# Side-chain chemistry at a minibinder interface with a HigA antidote protein

The site on this HigA family addiction module antidote protein, from Alphaproteobacteria, posed a problem of mixed chemistry. A patch of methionine, aromatic and aliphatic side chains lay between an acidic helix, an arginine-bearing N-terminal arm and an edge lined with asparagines. A binder covering the nonpolar patch would also displace water from these polar neighbours, which is costly unless they find new partners.

All structures and changes in binding described here were computed by a model, and none was measured.

Target sequence: MTRPATHPGEILSDELEVLGVTAAELARQLGVPANRVSQIIHGKRAVTGDTALRLGHWFGMNPQFWLNLQSAYDLRIARNAAGAEIDALPTREGAVQK

Starting minibinder, 78 residues: PDVDENGEETPAARRRRETRAMLAMVARLLPLGYRRMLEGIRAAVEAGESLEVAAERNMRFYREFADELLEAARQTIA

This is the structural model for those sequences.
Amino acid sequence: MTRPATHPGEILSDELEVLGVTAAELARQLGVPANRVSQIIHGKRAVTGDTALRLGHWFGMNPQFWLNLQSAYDLRIARNAAGAEIDALPTREGAVQK
Amino acid sequence: PDVDENGEETPAARRRRETRAMLAMVARLLPLGYRRMLEGIRAAVEAGESLEVAAERNMRFYREFADELLEAARQTIA
């Protein structure tokens, strides 16, 4: 299996495996729809601010950790899709100097 | 101190507790990722891939995983 950019759901899935907690049980504990955690774990749903707050509370962690993981994933996916095109665009400095 | 005049956890104490919990999670997940790297190499070689190719790919995947995990943690602490 080819390893893609790390989605926050992979981190969550790994930790739940260690803890022996199912996605469905976590969803109940977080007060979110039954499939919400499963969708995140499988990379089908991003971690939003709301979900980050619920996860932070449950894990006893700063919710920013989850948003930092999501931000890194989003940038990596975007760079893989359009990085070369973006690198070819002008910068403020280059556009202004001409 | 860990508690204020009302017996409530101080903001600084909360930050320390939350950082410890995050670092404990990271400490559990890095070895897990490393073991998966080794399993990936073994499986690829058994399927006929050269050791050099299998190792380079799986080691790169682990490094990427670890770097992303640690960077998220560093940004959270900063």

The binder presented two helices to the site. On helix 1, Met22 and Met25 covered the patch around target Met61, while binder Arg28 and Arg36 paired with the acidic helix. On helix 2, Phe61 lay along the target's arm, binder Phe65 and Leu69 met target Ile11, and binder Glu68 and Thr76 supplied hydrogen bonds. Each variant was made from, and compared with, the best design up to that point, called the parent. All changes were in the binder.

## The rim and the acidic helix

Q75N was predicted to leave binding about the same. Binder Gln75, near the end of helix 2, only grazed target Asn68, and the shorter asparagine did likewise. The change preserved the amide and removed one methylene, which probably mattered little at so peripheral a position. The starting design remained the parent.

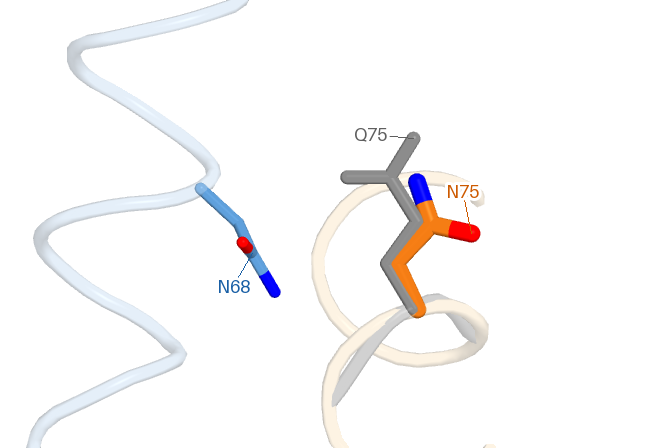
Q75N is shown beside target Asn68, with the old side chain in gray, the new one in orange and the target in blue. These views use one predicted model apiece and draw its polar contacts as dashes; some don't hold up in repeat predictions, and the text doesn't count them.

E18D was predicted to weaken binding. On helix 1, both Glu18 and its replacement rested against target Met61, and elsewhere binder Glu68 gained a salt bridge to target Arg3. These contacts did not explain the loss. Because aspartate retained the charge, the reach or flexibility of glutamate may have mattered, as may its greater preference for a helix. The change was dropped.

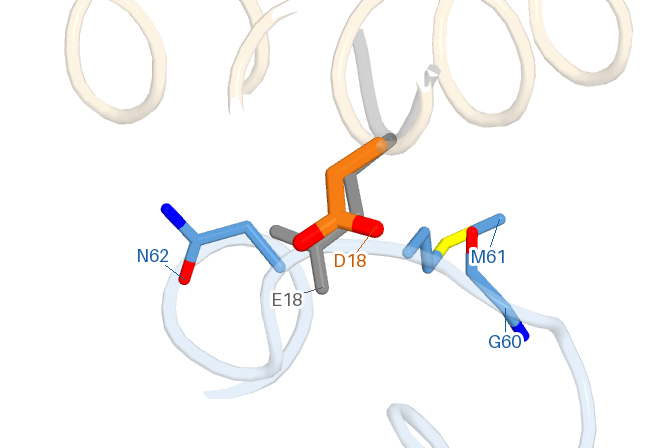
E18D is shown with target Gly60, Met61 and Asn62.

The L29Y/E68T variant was predicted to bind far worse. In the parent, Leu29 on helix 1 leaned against target Asp14, while Glu68 on helix 2 hydrogen-bonded to the backbone and side chain of target Thr6 and formed a salt bridge with target Arg76. The variant could not be placed reliably on the target, so its contacts were unknown. A short, neutral threonine would be unlikely to reproduce the glutamate's network, and tyrosine may have crowded the acidic helix, but the effects could not be separated. Neither change was kept.

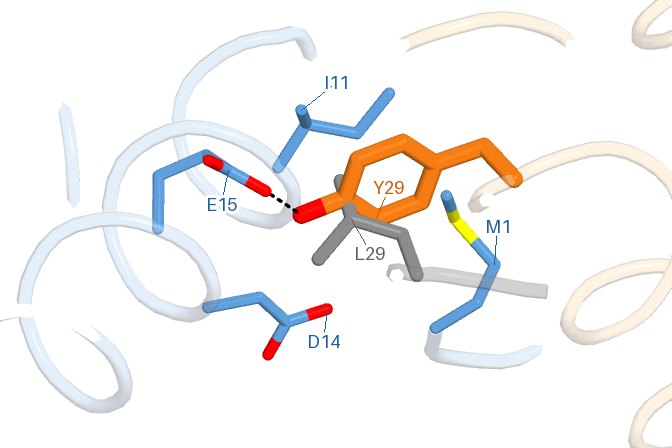
L29Y is shown among target Met1, Ile11, Asp14 and Glu15.

P31V/M59E was predicted to improve binding. Neither position 31 on helix 1 nor position 59 on helix 2 touched the target consistently, before or after. The gains appeared elsewhere: binder Val26 met target Phe65, and binder Glu64 formed a hydrogen bond to the backbone of target Arg3. This suggested an indirect effect. Replacing a proline within a helix can restore backbone hydrogen bonding, and glutamate generally suits an exposed surface, although neither change was tested alone. Both were carried forward in the new parent.

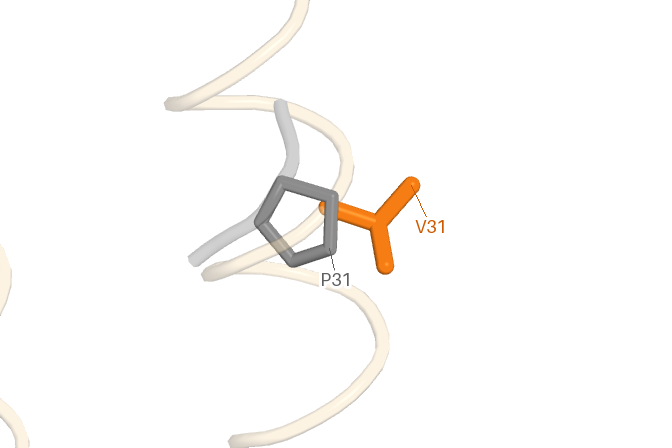
P31V is shown with no target residue near enough to be drawn.

R28W was predicted to impair binding. Binder Arg28 had formed a salt bridge with target Glu15 and lain against target Val18, whereas tryptophan found no lasting contact. Arginine offers both a positive tip and a flexible aliphatic stem, a good match for an acid with a nonpolar neighbour. The rigid, neutral indole apparently replaced neither function, and Arg28 was retained.

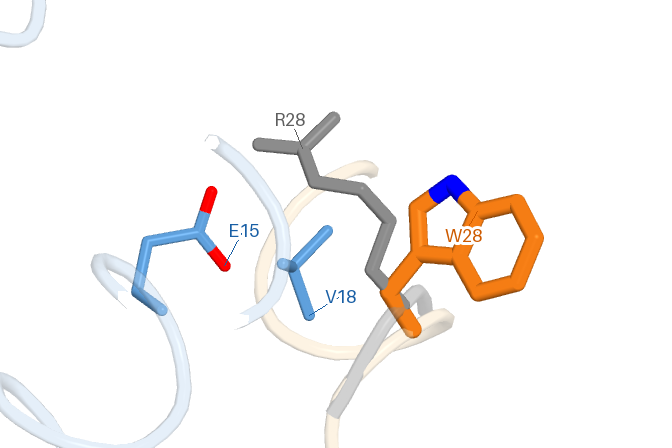
R28W is shown next to target Glu15 and Val18.

## The nonpolar centre and its flanks

With R60Y/L69W, the design was predicted to bind much worse. Both positions lay on helix 2. Binder Arg60 had donated a hydrogen bond to the backbone of target Met1, and tyrosine made no stable contact in its place. Tryptophan at 69 touched target Ile11 and Phe65, as leucine had, but the neighbouring binder Phe65 lost its hold on that isoleucine. The links from binder Arg28 to target Val18 and from binder Glu64 to the target Arg3 backbone also disappeared. The larger ring may have wedged the surfaces apart, though the loss at position 60 could equally have contributed. The parent was unchanged.

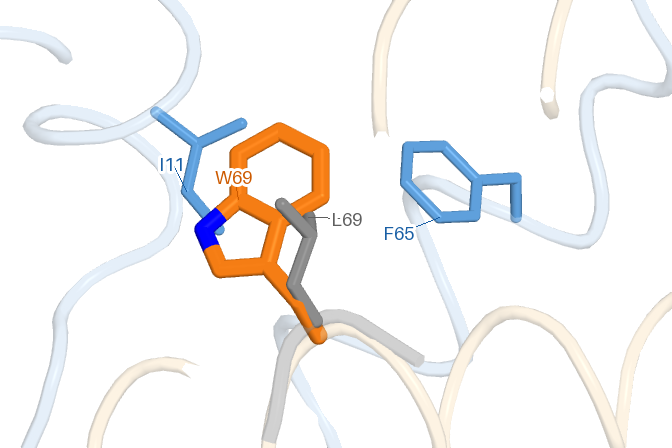
L69W is shown with target Ile11 and Phe65.

R36A/F65I was predicted to weaken binding greatly. Alanine at position 36 of helix 1 abolished the salt bridges to target Asp14 and Glu17. On helix 2, binder Phe65 had spanned target Arg3 and Ile11, but isoleucine reached only the arginine. Binder Arg60 and Glu64 also lost their hydrogen bonds to the arm's backbone, and binder Arg28 left target Val18. Charge pairing and nonpolar coverage were thus removed together, so neither could be assigned the whole loss. The variant was discarded.

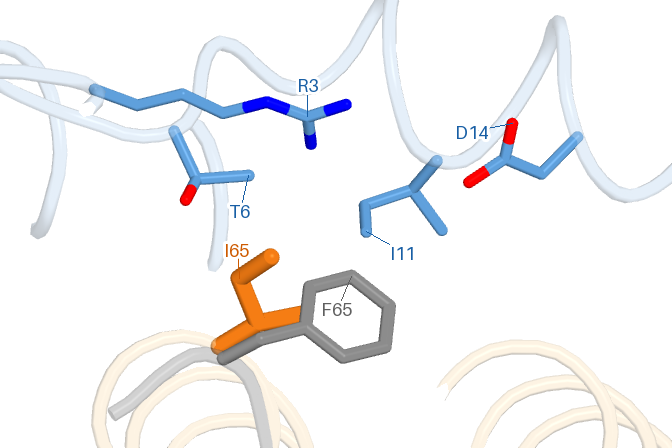
F65I is shown among target Arg3, Thr6, Ile11 and Asp14.

The E18Y/L69F variant was predicted to bind worse. Binder Tyr18 kept the contact with target Met61 and extended to Gly60, while binder Phe69 added target Leu69 to the existing contacts with target Ile11 and Phe65. The binder's Phe61 and Phe65 also touched more of the arm. Against this, hydrogen bonds were lost from binder Glu64 to the target Arg3 backbone and from binder Glu68 to target Thr6, as was the contact of binder Arg28 with target Val18. Broader aromatic contact apparently did not make up for these losses, and neither change was adopted.

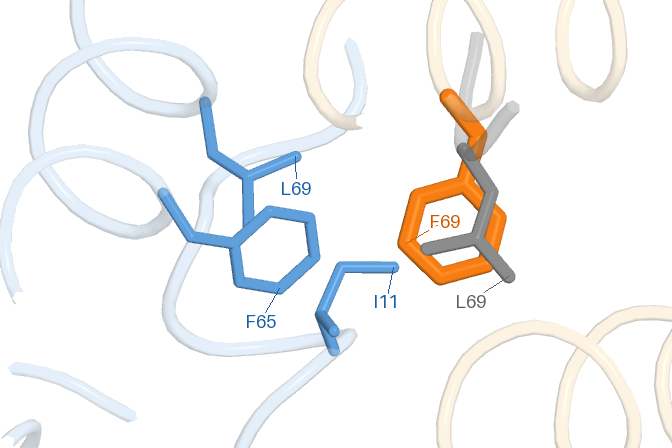
L69F is shown with target Ile11, Phe65 and Leu69.

## The N-terminal arm and the methionine loop

F61S/F65E was predicted to impair binding. Both binder phenylalanines had lain against target Arg3, and both replacements stayed there, Ser61 adding a backbone hydrogen bond and Glu65 a salt bridge. However, position 65 no longer covered target Ile11. Binder Leu29 also parted from target Glu15, binder Arg36 from target Glu17, and binder Arg60 from target Met1. Polar bonds near solvent compete with water, so the new ones were plausibly worth less than the aromatic surface and other contacts given up. Both rings were retained.

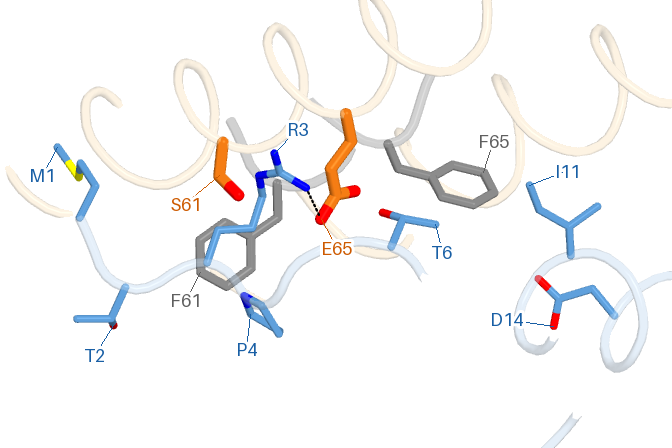
F61S/F65E is shown with target Met1, Thr2, Arg3, Pro4, Thr6, Ile11 and Asp14.

E18Y on its own was predicted to weaken binding. Tyrosine again touched target Gly60 as well as Met61, and again binder Arg28 lost target Val18 and binder Glu64 lost its bond to the target Arg3 backbone. These distant losses suggested that a ring against this loop shifted the seating of the binder. The change, which was dropped, could therefore have accounted for the result of E18Y/L69F, leaving the effect of L69F alone unresolved.

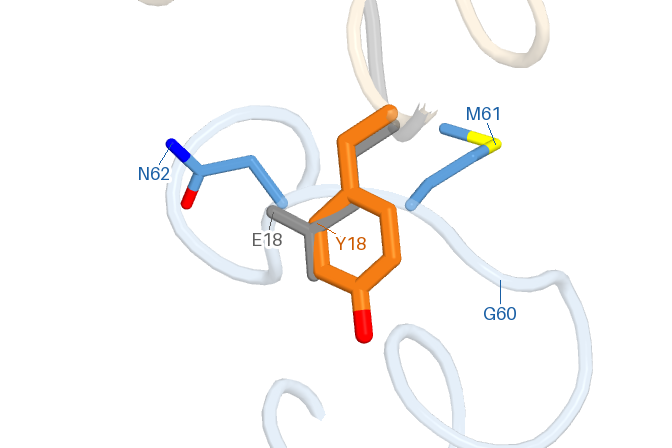
E18Y is shown beside target Gly60, Met61 and Asn62.

The F61W variant was predicted to bind worse than the parent. Tryptophan lay against target Arg3 just as phenylalanine had and gained no new partner, while the adjacent binder Arg60 lost its hydrogen bond to the backbone of target Met1. The extra bulk may have nudged the tip of the arm out of position. Phe61 stayed in the binder.

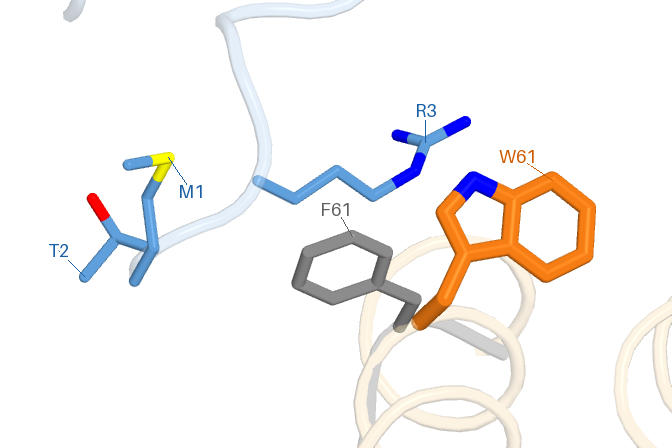
F61W is shown alongside target Met1, Thr2 and Arg3.

E18I was predicted to impair binding severely. Isoleucine touched target Asn62 in addition to Met61, but the binder lost the hydrogen bonds from Glu64 to the target Arg3 backbone and from Glu68 to target Thr6, and its Arg28 no longer met target Val18. Aspartate, tyrosine and isoleucine had now all fallen short at position 18. Each branches closer to the backbone than glutamate does, which suggested that a slender, flexible side chain with a polar end fitted best beside this loop. Glu18 was kept.

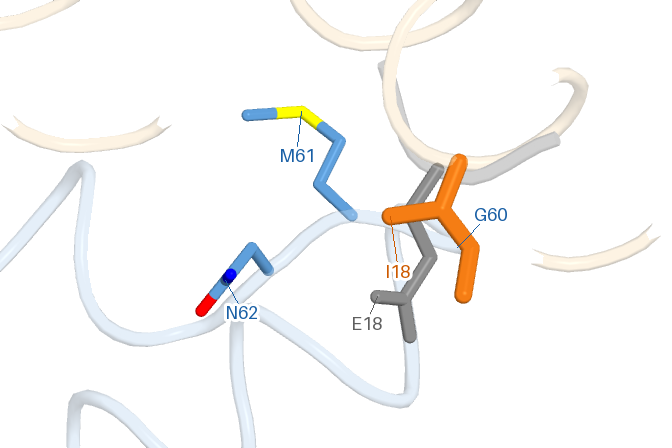
E18I is shown next to target Gly60, Met61 and Asn62.

## The acidic side chains and the asparagine edge

R28K/L29F was predicted to weaken binding. Binder Lys28 preserved the salt bridge with target Glu15 but not the contact with Val18. Binder Leu29 had touched target Asp14 and Glu15, whereas phenylalanine touched Asp14 and Ile11. Binder Phe65 lost that same isoleucine, hinting that the rings competed for it. Some contacts were gained, including binder Ala21 with target Met61, but binder Arg36 lost its bridge to target Glu17 and binder Glu64 its bond to the arm. The share of each change was unknown, and neither was carried forward.

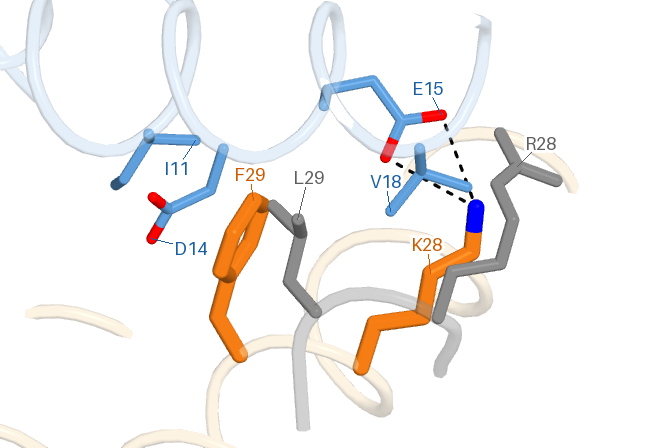
R28K/L29F is shown with target Ile11, Asp14, Glu15 and Val18.

The T76Y variant was predicted to bind far worse. Near the end of helix 2, Thr76 had nestled against target Asn62 and Phe65, hydrogen-bonding to the latter's backbone and to target Asn68. Tyrosine touched and hydrogen-bonded to Asn62 only. Distant contacts also moved: binder Arg57 and Phe61 met target Met1, while binder Arg28, Leu29 and Glu64 lost interactions with target Val18, Glu15 and Arg3, respectively. Both side chains carry a hydroxyl, but tyrosine holds it much farther out and probably could not fit the same niche. The parent stood.

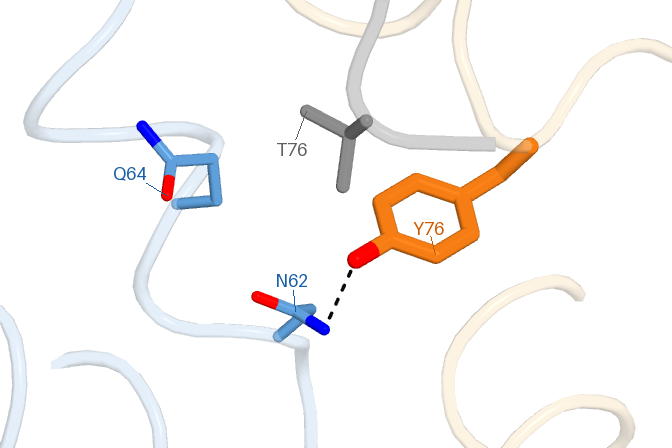
T76Y is shown with target Asn62 and Gln64, the old binder having been laid onto the new pose.

A72P was predicted to strengthen binding. Binder Ala72, late in helix 2, had touched target Phe65 and Leu69 and made a backbone hydrogen bond to target Asn68. Proline kept that bond and the leucine contact, and rested against the asparagine in place of the phenylalanine. Binder Glu68 gained contact with target Thr6, including a hydrogen bond to its backbone, and binder Phe61 reached target Met1, although binder Val26 and Leu69 left target Phe65. Proline usually disrupts helices, but so near the terminus a small bend may have been affordable and may have improved the fit. This variant became the parent.

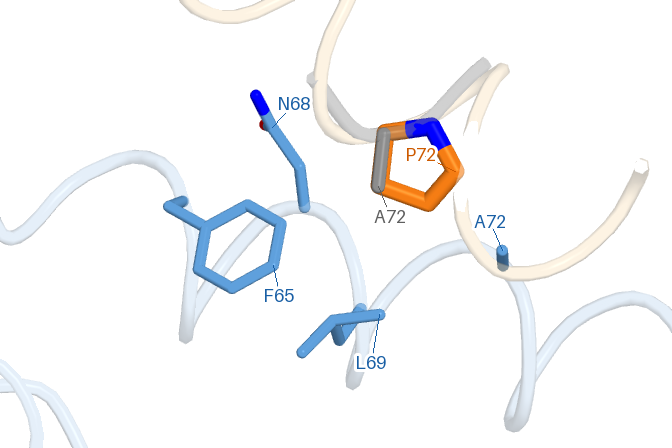
A72P is shown among target Phe65, Asn68, Leu69 and Ala72.

With R36K, predicted binding was essentially unchanged. Lysine on helix 1 formed the same salt bridges with target Asp14 and Glu17 as arginine had. A positive charge on a long side chain therefore seemed sufficient here, with no special need for a guanidinium group. The parent, with Arg36, was retained.

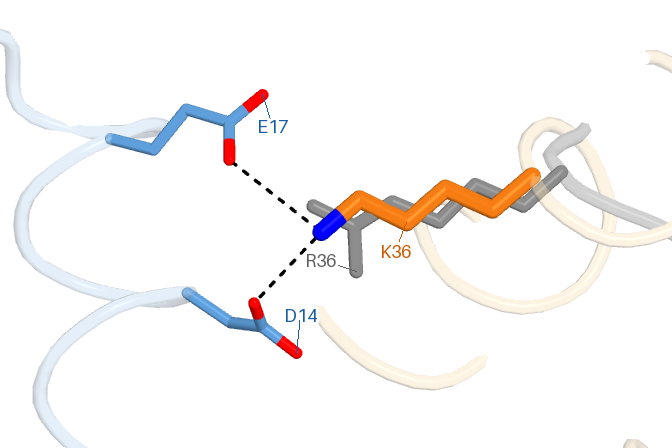
R36K is shown with target Asp14 and Glu17.

## The complete interface

The best design carried P31V/M59E/A72P and was predicted to bind far better than the starting design, with a confidently modelled interface.

Final sequence: PDVDENGEETPAARRRRETRAMLAMVARLLVLGYRRMLEGIRAAVEAGESLEVAAERNERFYREFADELLEPARQTIA

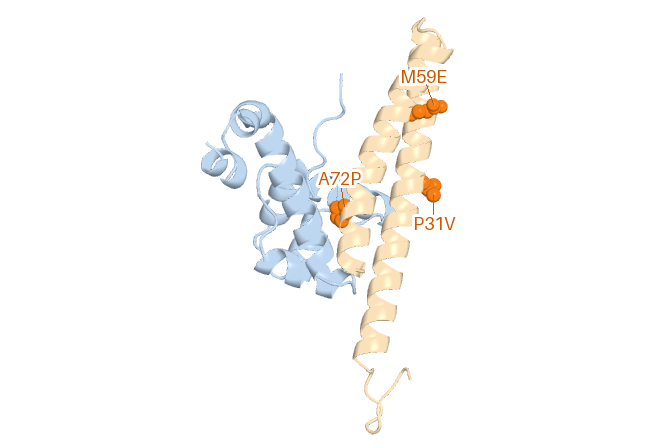
The whole final complex is shown with the target in pale blue, the binder in pale orange and the side chains that differ from the start as orange spheres.

## What the target wants from a binder

On binder helix 1, the predictions favored long, positive side chains at 28 and 36 facing target Asp14, Glu15 and Glu17, with arginine and lysine serving about equally at 36. Binder Leu29 and Leu32 lay along the same acidic helix, and glutamate was the best residue tried at 18. Binder Met22 and Met25 covered the nonpolar patch in both the starting and final designs, though neither was varied.

On helix 2, the favored arrangement placed phenylalanines at 61 and 65 against the target's arm, with binder Phe65 and Leu69 covering target Ile11. Binder Arg60, Glu64 and Glu68 hydrogen-bonded to the arm's backbone, and Glu68 also paired with target Arg76. Compact residues, proline at 72 and threonine at 76, suited the edge around target Asn68. Away from the interface, binder Val31 and Glu59 were favored as a pair.

The predictions argued against larger aromatic residues at binder positions 18, 28, 61 and 76, and against aspartate or especially isoleucine at 18. Less directly, since these changes came in pairs, they disfavored added bulk at 29 and 69, loss of the ring at 65, and loss of charge at 36, 60 or 68. Overall, they favored side chains sized to preserve the existing salt bridges and backbone hydrogen bonds over those that merely touched more of the target.